# Substitutions in an antibody Fv directed at an Aurantiacibacter xanthus porin

A proline set between two alanines, in a loop joining two strands, marks this site on a porin family protein from Aurantiacibacter xanthus. The binder is an antibody Fv. All structures and binding outcomes here are computed, with no affinity measurements behind them.

Target sequence: MATPASAGSVVAEANGARSEGVWGGEVGGGYQIGGYGFALRPMVGTLIYRGDDDRYRMETFSNGQSRCRDLTSGAFASDRKCDDTSFKLYGKLEASFTLPASIEIGAGGRYDGGKVRPYGLVSYPLAPALRVHGNVGEEYLALGVRASF

Starting Fv: VH: EVQLQESGPSLVKPSQTLSLTCSVTGDSSSFDGWSWIRKFPGNKLEYMGYILLFDFTIYHPSLKSRISITRDTSKNQHYLQLSSVTTEDTATYYCANVNMEYWGEGTLVTVSA VL: DIVLTQSPATLSVTPGDSVSLSCRASQSVGDHLHWYQQKSHESPRLLIKYASVLESGIPSRFSGSGSGTDFTLSINSVETEDFGMYFCQQDGRLPLTFGGGTKLEIK

A model of the two together, with the target as the first chain:
């Protein structure tokens, strides 16, 4: 039995966020099934943030070579650990309702390898094909924009 | 109340750059962005693009290589540039706020040798 | 790109008639469908936003309905000032697109 082709849209997001105690930027994309009334929105993306430089420091020795040191253990660490910019992948699944005047309310779950963190969401049109949205949940806050293609 | 007015040349030669200015008067403090739209002969409307806060722009893909939308907030003006025009760019050009609630009067631009 | 197909292309009516104008999207735009009126020698005027929300200052004889792919603009008891072009426009997905228009003219 063939199902009717369901119309959907590709979405992209860019947010300022605090996740698991870390401030950063989120950039992600996904797909929205539905739109007015009920919608489902699976998404994947990355949180871009500063690494923990209280623990790792690049040391330069008298011969001009540099090595990353773990300041808590005193051992050398991968040079990647001294990188000032880090990323962490995430997945989201959102479910929402669009009310009259294009107000969207809903809920979602965010996963980045640890616990699934639930959140509530709201959105409103900002510009053509662009919505402002806010997410508020346990160990997760975000404010940003979502574009639809 | 806000008013928008397009200005610029009404005749442009092929291969030149079309440059238009939109001047905004009245209370525009609630508006976060500006759009350009054109209407071809035969009543066909085309959305060209918009500019938002922090100069974020979105352009129609067919125009992306030729179009530039910029603004000068100190003058309450925003600008359209369309390079390498052809006779197919002959249209009435409108500026509007980003959600197209308020429109300028429009200006006819003819591209002809 | 989302193609918006408006029908009929021309609609000839007598003042006082009630009419419906159709707009069909090639893919769902949710509620992101807006209606504009353009009279001769005037700029477009927003009538209906988000499929069904009447813009401030627009007479209540105008109404909109639909969602997804099928949308209707209705005018209850057409007045002489209503003749002109009507366009639907979607902003649910990039690029933004307009319909081809329906001309409402006096019979």

H: and L: mark the binder's heavy and light chains, each numbered sequentially, and unprefixed residues belong to the target. Each mutant is built on and compared with the baseline, the best design up to that point.

## 1. L:H32->F

L:H32, in CDR-L1, packs against P125 and hydrogen-bonds to R131. Carrying L:H32->F, the binder is predicted to be far weaker than the baseline. No reliable pose emerges. Phenylalanine retains a ring but lacks the nitrogen that can accept a hydrogen bond from arginine, which may explain the loss.

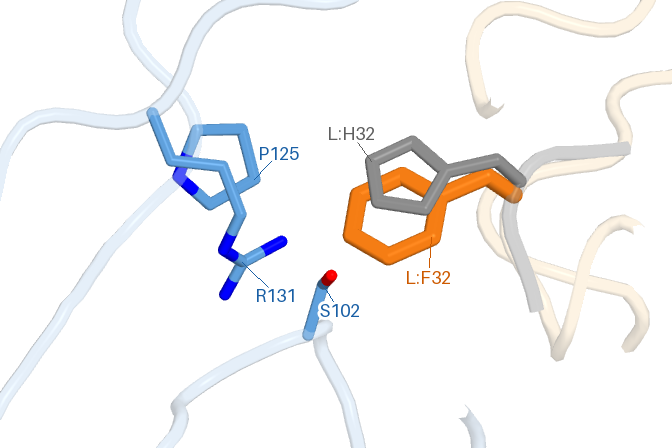
L:H32->F overlaid on the earlier pose near S102, P125 and R131, with the old side chain gray, the new one orange and target residues blue. Each close-up shows one of several predicted models, with close polar atoms joined by dashes; the text counts only contacts that most of the models share.

## 2. H:F31->L/H:L52->F/L:G92->Y

H:F31 (CDR-H1) has no consistent contact, H:L52 (CDR-H2) rests on A127, and L:G92 (CDR-L3) grazes A129 and S148. Here the substitutions raise predicted binding, and all three enter the baseline.

H:F52 spans L126, A127 and L130, a nonpolar patch suited to a broad ring, while L:Y92 hydrogen-bonds to Q32. H:L31 remains unengaged. L:Q27 gains contacts with A7 and G8, and L:R93 with S148, though L:S67 leaves Y36. Both new aromatics plausibly help, but their shares cannot be separated.

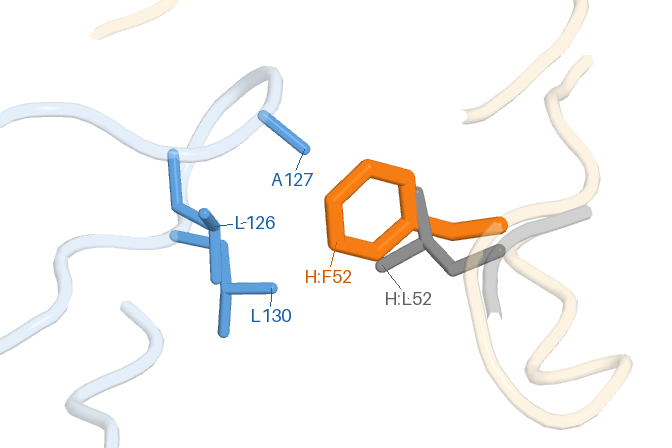
H:L52->F with L126, A127 and L130.

## 3. H:N99->S/L:S28->I/L:D91->Y

H:N99 (CDR-H3) brushes L126 through P128, and L:S28 (CDR-L1) brushes S6, G34 and G35. L:D91 (CDR-L3) packs on P128 and shares a backbone hydrogen bond with A129. In the model, this combination renders the binder much less sticky toward the target.

L:Y91 preserves both contacts, but H:S99 and L:I28 make none steadily. Although H:F56 reaches L130, hydrogen bonds from L:Q27 to G8 and L:D31 to S102 disappear, suggesting a disturbed CDR-L1.

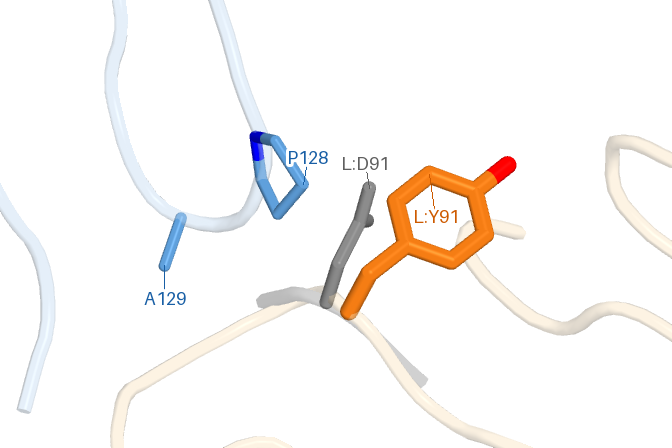
L:D91->Y with P128 and A129.

## 4. L:G30->D

L:G30, in CDR-L1, has no stable target contact. Computed binding by the L:G30->D mutant resembles that of the baseline, which is retained. The aspartate hydrogen-bonds to T98 and the G37 backbone, perhaps only repaying the cost of taking a carboxylate out of water.

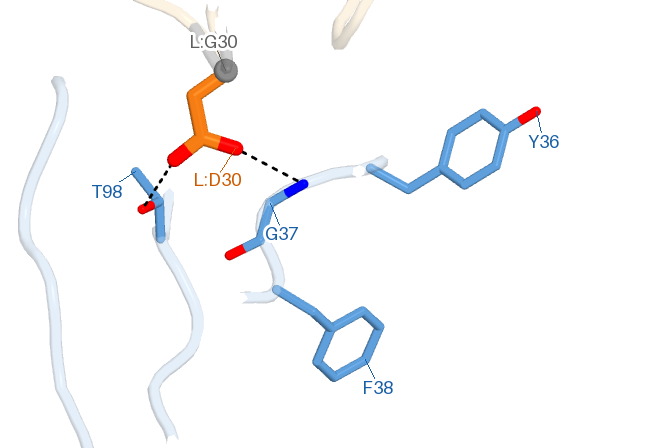
L:G30->D with Y36, G37, F38 and T98.

## 5. L:S28->A

L:S28 lies at the fringe of S6, G34 and G35. The predicted verdict on L:S28->A is improved binding, and it joins the baseline. Alanine packs against G35 and Y36, and L:G30 gains a backbone hydrogen bond with G35. Shedding the hydroxyl probably lets CDR-L1 settle closer to this glycine-rich loop.

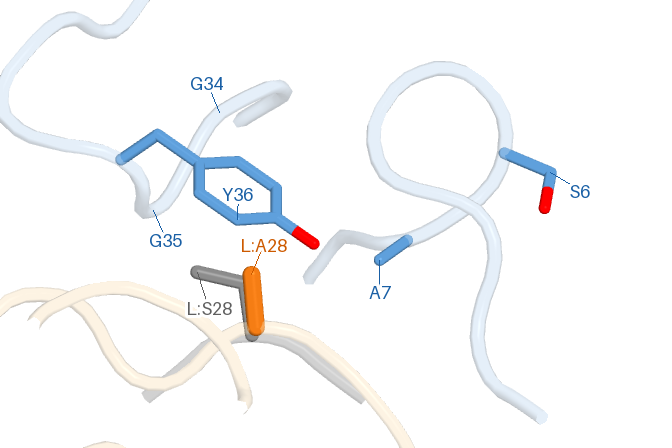
L:S28->A with S6, G34, G35 and Y36.

## 6. H:V98->F

H:V98, in CDR-H3, packs against P128. In comparison to the baseline, the binder carrying H:V98->F shows a large loss of predicted affinity. The ring touches both A127 and P128, so the contacts alone do not explain the drop. Crowding around the proline is one possibility.

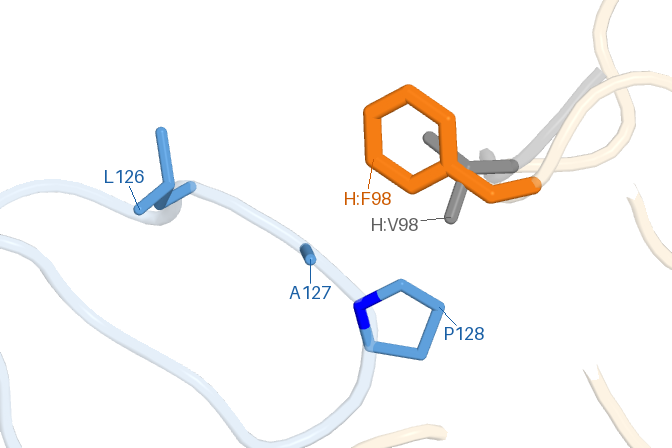
H:V98->F with L126, A127 and P128.

## 7. L:Y92->K

L:Y92 hydrogen-bonds to Q32. Carrying L:Y92->K, the binder is expected to be much weaker. Lysine only skims Q32, A129 and S148. A rigid ring presumably holds a polar group at Q32 better than a flexible, charged chain does.

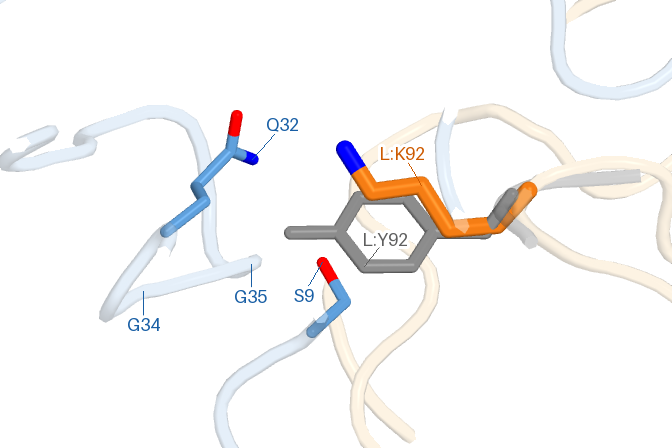
L:Y92->K with S9, Q32, G34 and G35.

## 8. L:A28->M/L:V29->T

L:A28 sits against G35 and Y36, while neighbouring L:V29 just reaches G35. Here the pair lowers modelled binding. Methionine packs on S6 and G35 but misses Y36, threonine has no lasting contact, and the L:G30 backbone bond to G35 is lost. Either extra bulk at L:28 or new polarity at L:29 could unseat the loop.

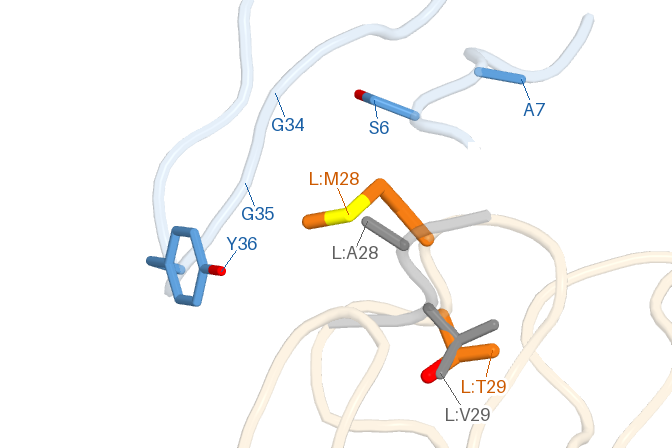
L:A28->M/L:V29->T with S6, G34, G35 and Y36.

## 9. H:F56->V

H:F56, in CDR-H2, makes no persistent contact. By computation, H:F56->V renders the binder no more or less sticky, and is not adopted. Valine is equally unengaged, consistent with a peripheral position.

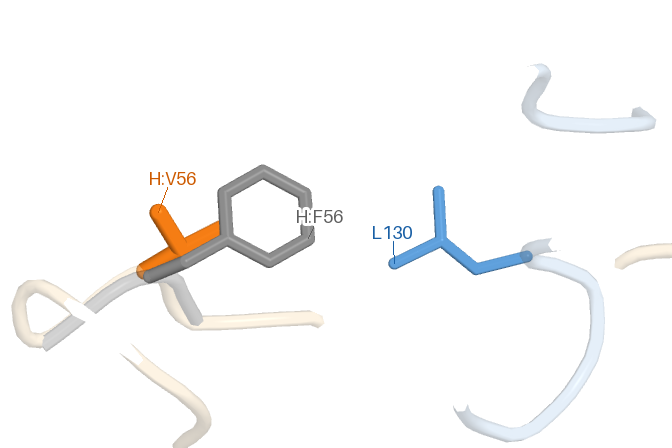
H:F56->V with L130.

## 10. H:Y50->S

H:Y50, in CDR-H2, packs against A127 and P128 and hydrogen-bonds to the P128 backbone. Predicted binding by the H:Y50->S mutant trails the baseline by a wide margin. The model finds no dependable pose. Serine keeps a hydroxyl, but is probably too short to deliver it and has no ring to cover the proline.

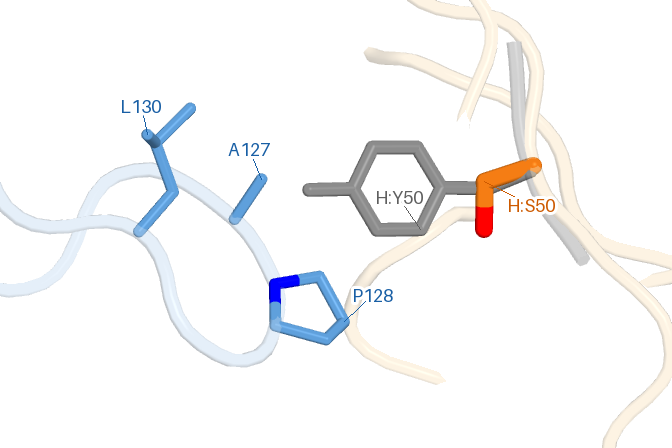
H:Y50->S overlaid on the earlier pose near A127, P128 and L130.

## 11. H:Y50->G/H:F52->W/H:V98->N

H:Y50 and H:V98 both contact P128, and H:F52 covers L126, A127 and L130. The computed verdict is greatly reduced binding. No pose is placed with confidence. Given mutant 10, removing the tyrosine could suffice, so little can be concluded about the tryptophan or asparagine.

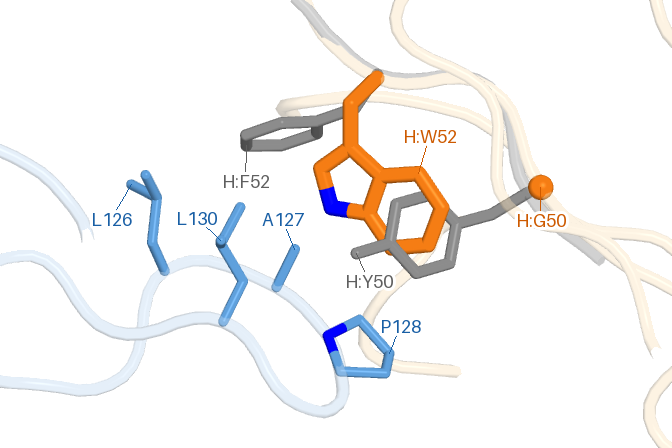
H:Y50->G/H:F52->W overlaid on the earlier pose near L126, A127, P128 and L130.

## 12. H:Y50->N/L:Y50->F

H:Y50 holds A127 and P128, while L:Y50 (CDR-L2) packs against S102 and P125. Relative to the baseline, this mutant shows a steep loss of predicted affinity. The Fv docks elsewhere, with H:N50 hydrogen-bonded to the S73 backbone and L:F50 on A77. Loss of the heavy-chain ring is the likelier cause, though neither substitution is isolated.

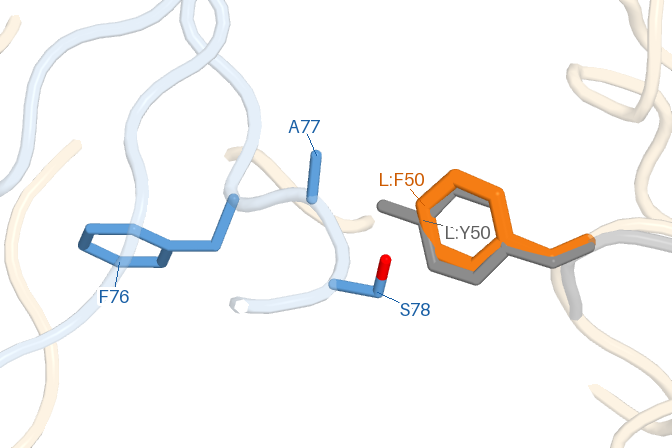
L:Y50->F with F76, A77 and S78, the old binder overlaid on the new pose.

## 13. L:G30->D/L:L96->I

L:G30 shares a backbone hydrogen bond with G35, and L:L96 (CDR-L3) packs against P128. Carrying this pair, the binder is predicted to be stronger, and both substitutions enter the baseline.

L:D30 keeps the backbone bond, packs on G35 and T98, and hydrogen-bonds to T98 and the G37 backbone. L:I96 stays on P128, while H:V98 loses that contact. Because the aspartate alone was neutral in mutant 4, the gain may reflect either its new neighbour L:A28 or a better fit of isoleucine against the proline.

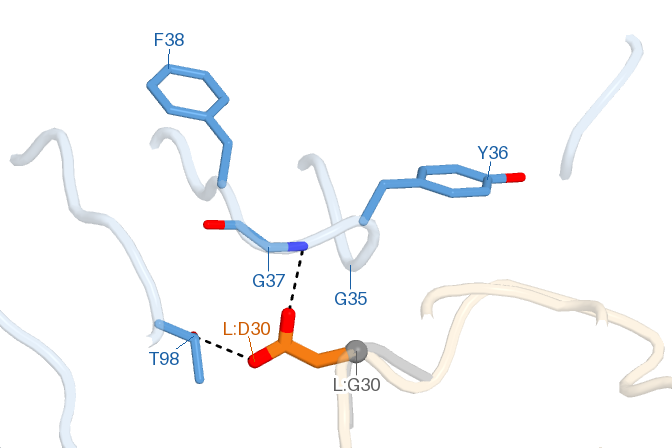
L:G30->D with G35, Y36, G37, F38 and T98.

## 14. H:Y50->K/L:A28->T

H:Y50 lies against A127 and P128, and L:A28 against G35 and Y36. Here the substitutions sharply lower predicted binding. The pose changes, with H:K50 forming a salt bridge to E59 and L:T28 finding no steady partner. A charged chain seems a poor replacement for a ring on this nonpolar loop, although threonine may also contribute.

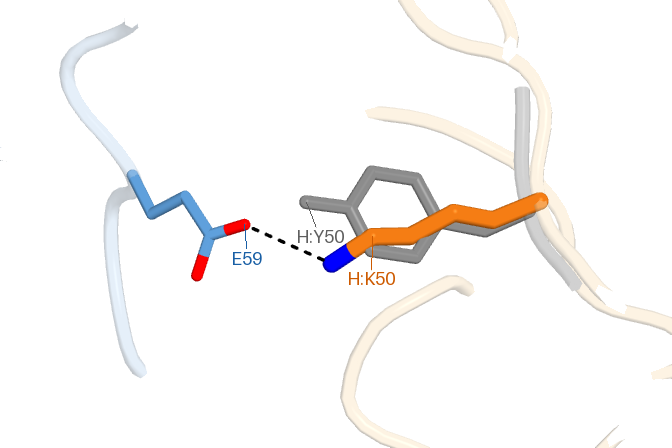
H:Y50->K with E59, the old binder overlaid on the new pose.

## 15. H:Y50->F/H:N99->M/L:D91->W

H:Y50 and L:D91 pack on P128 and hydrogen-bond to the P128 and A129 backbones respectively, while H:N99 lightly touches the same loop. In the model, the combination renders the binder less sticky.

H:F50 keeps its packing but loses the hydrogen bond. H:M99 contacts A127 and P128, and L:W91 retains its contacts and adds P125, which L:H32 leaves. L:Y50 replaces L:V53 on A101. The missing hydroxyl or the added bulk may be responsible. This decline is milder than with the other H:Y50 replacements, suggesting that the ring matters.

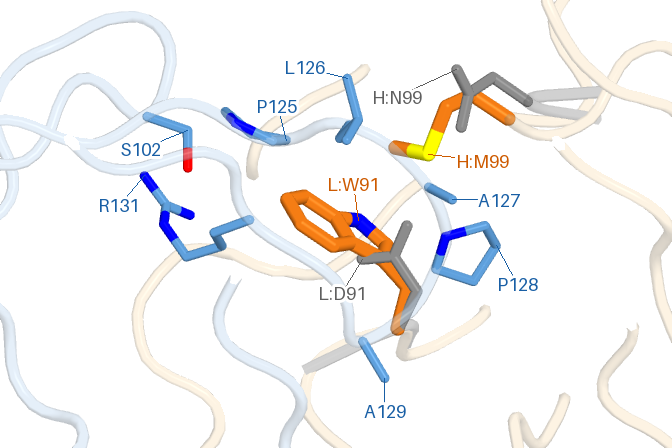
H:N99->M/L:D91->W with P125, A127, P128, A129 and R131.

## 16. L:D30->G/L:L94->A

L:D30 engages G35, G37 and T98. L:L94 (CDR-L3) packs on A129 and F149 and shares a backbone hydrogen bond with S148. Expected binding by this mutant is comparable to the baseline, which stands.

Only the backbone bonds to G35 and S148 survive at these positions, and L:T69 leaves Y36. New packing by H:F56 on L130, H:V98 on A127 and L:Y92 on G35 may compensate. Neither original side chain appears essential.

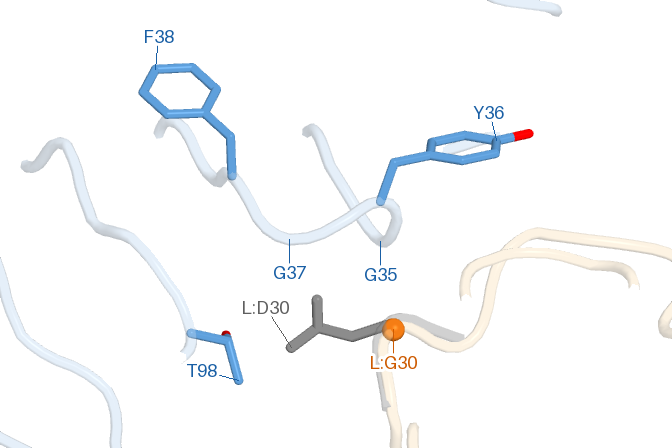
L:D30->G with G35, Y36, G37, F38 and T98.

## 17. L:R93->E

L:R93, in CDR-L3, hydrogen-bonds to the G8 and F149 backbones and packs on S9, S148 and F149. The modelled verdict on L:R93->E is essentially unchanged binding, so arginine stays. Glutamate hydrogen-bonds to S9 and still packs on S148 and F149, suggesting that a long polar side chain of either charge serves.

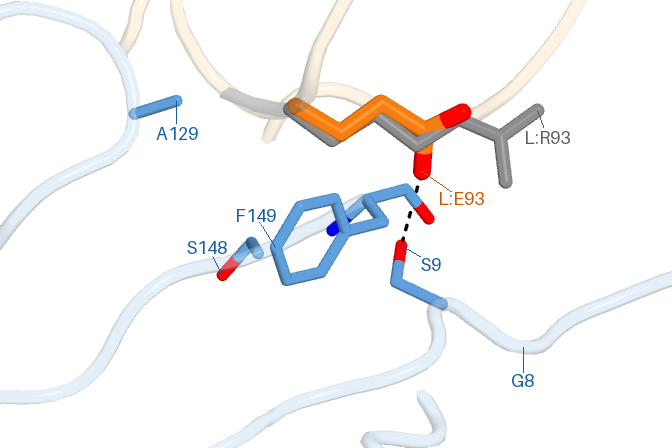
L:R93->E with G8, S9, S148 and F149.

## Final design and preferences of the site

The best design is mutant 13, which carries H:F31->L/H:L52->F/L:S28->A/L:G30->D/L:G92->Y/L:L96->I. It is predicted to bind far better than the starting Fv, with a confidently modelled interface.

Final Fv: VH: EVQLQESGPSLVKPSQTLSLTCSVTGDSSSLDGWSWIRKFPGNKLEYMGYIFLFDFTIYHPSLKSRISITRDTSKNQHYLQLSSVTTEDTATYYCANVNMEYWGEGTLVTVSA VL: DIVLTQSPATLSVTPGDSVSLSCRASQAVDDHLHWYQQKSHESPRLLIKYASVLESGIPSRFSGSGSGTDFTLSINSVETEDFGMYFCQQDYRLPITFGGGTKLEIK

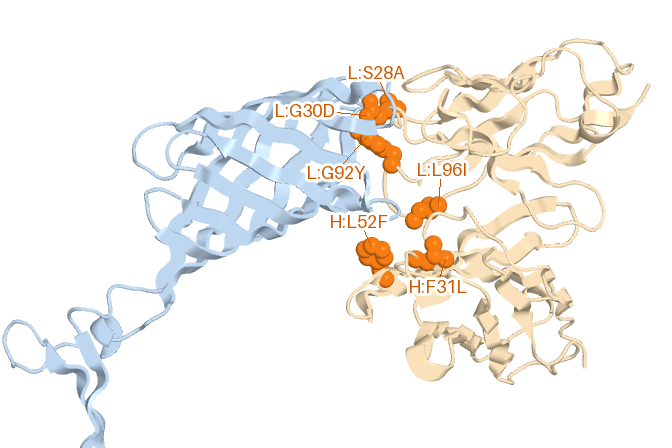
The whole final complex, with the target pale blue, the binder pale orange and side chains that differ from the start as orange spheres.

The predictions favor an interface centred on P128. Tyrosine at H:50 supplies both a ring and a hydrogen bond, and every mutant replacing it fares worse. Phenylalanine at H:52 covers the adjacent nonpolar patch, while isoleucine at L:96 and aspartate at L:91 flank the proline, although none of these three is tested alone.

Around that centre, the predictions favor histidine at L:32 for R131, tyrosine at L:92 for Q32, and a small alanine at L:28 against G35 and Y36. H:56, L:30, L:93 and L:94 appear more tolerant.

Choices to avoid are small or charged residues at H:50, phenylalanine at L:32 or H:98, and lysine at L:92. Larger residues at L:28 and aromatics at L:91 also warrant caution, though they appear only in combinations. Added contacts around P128 do not by themselves improve predicted binding.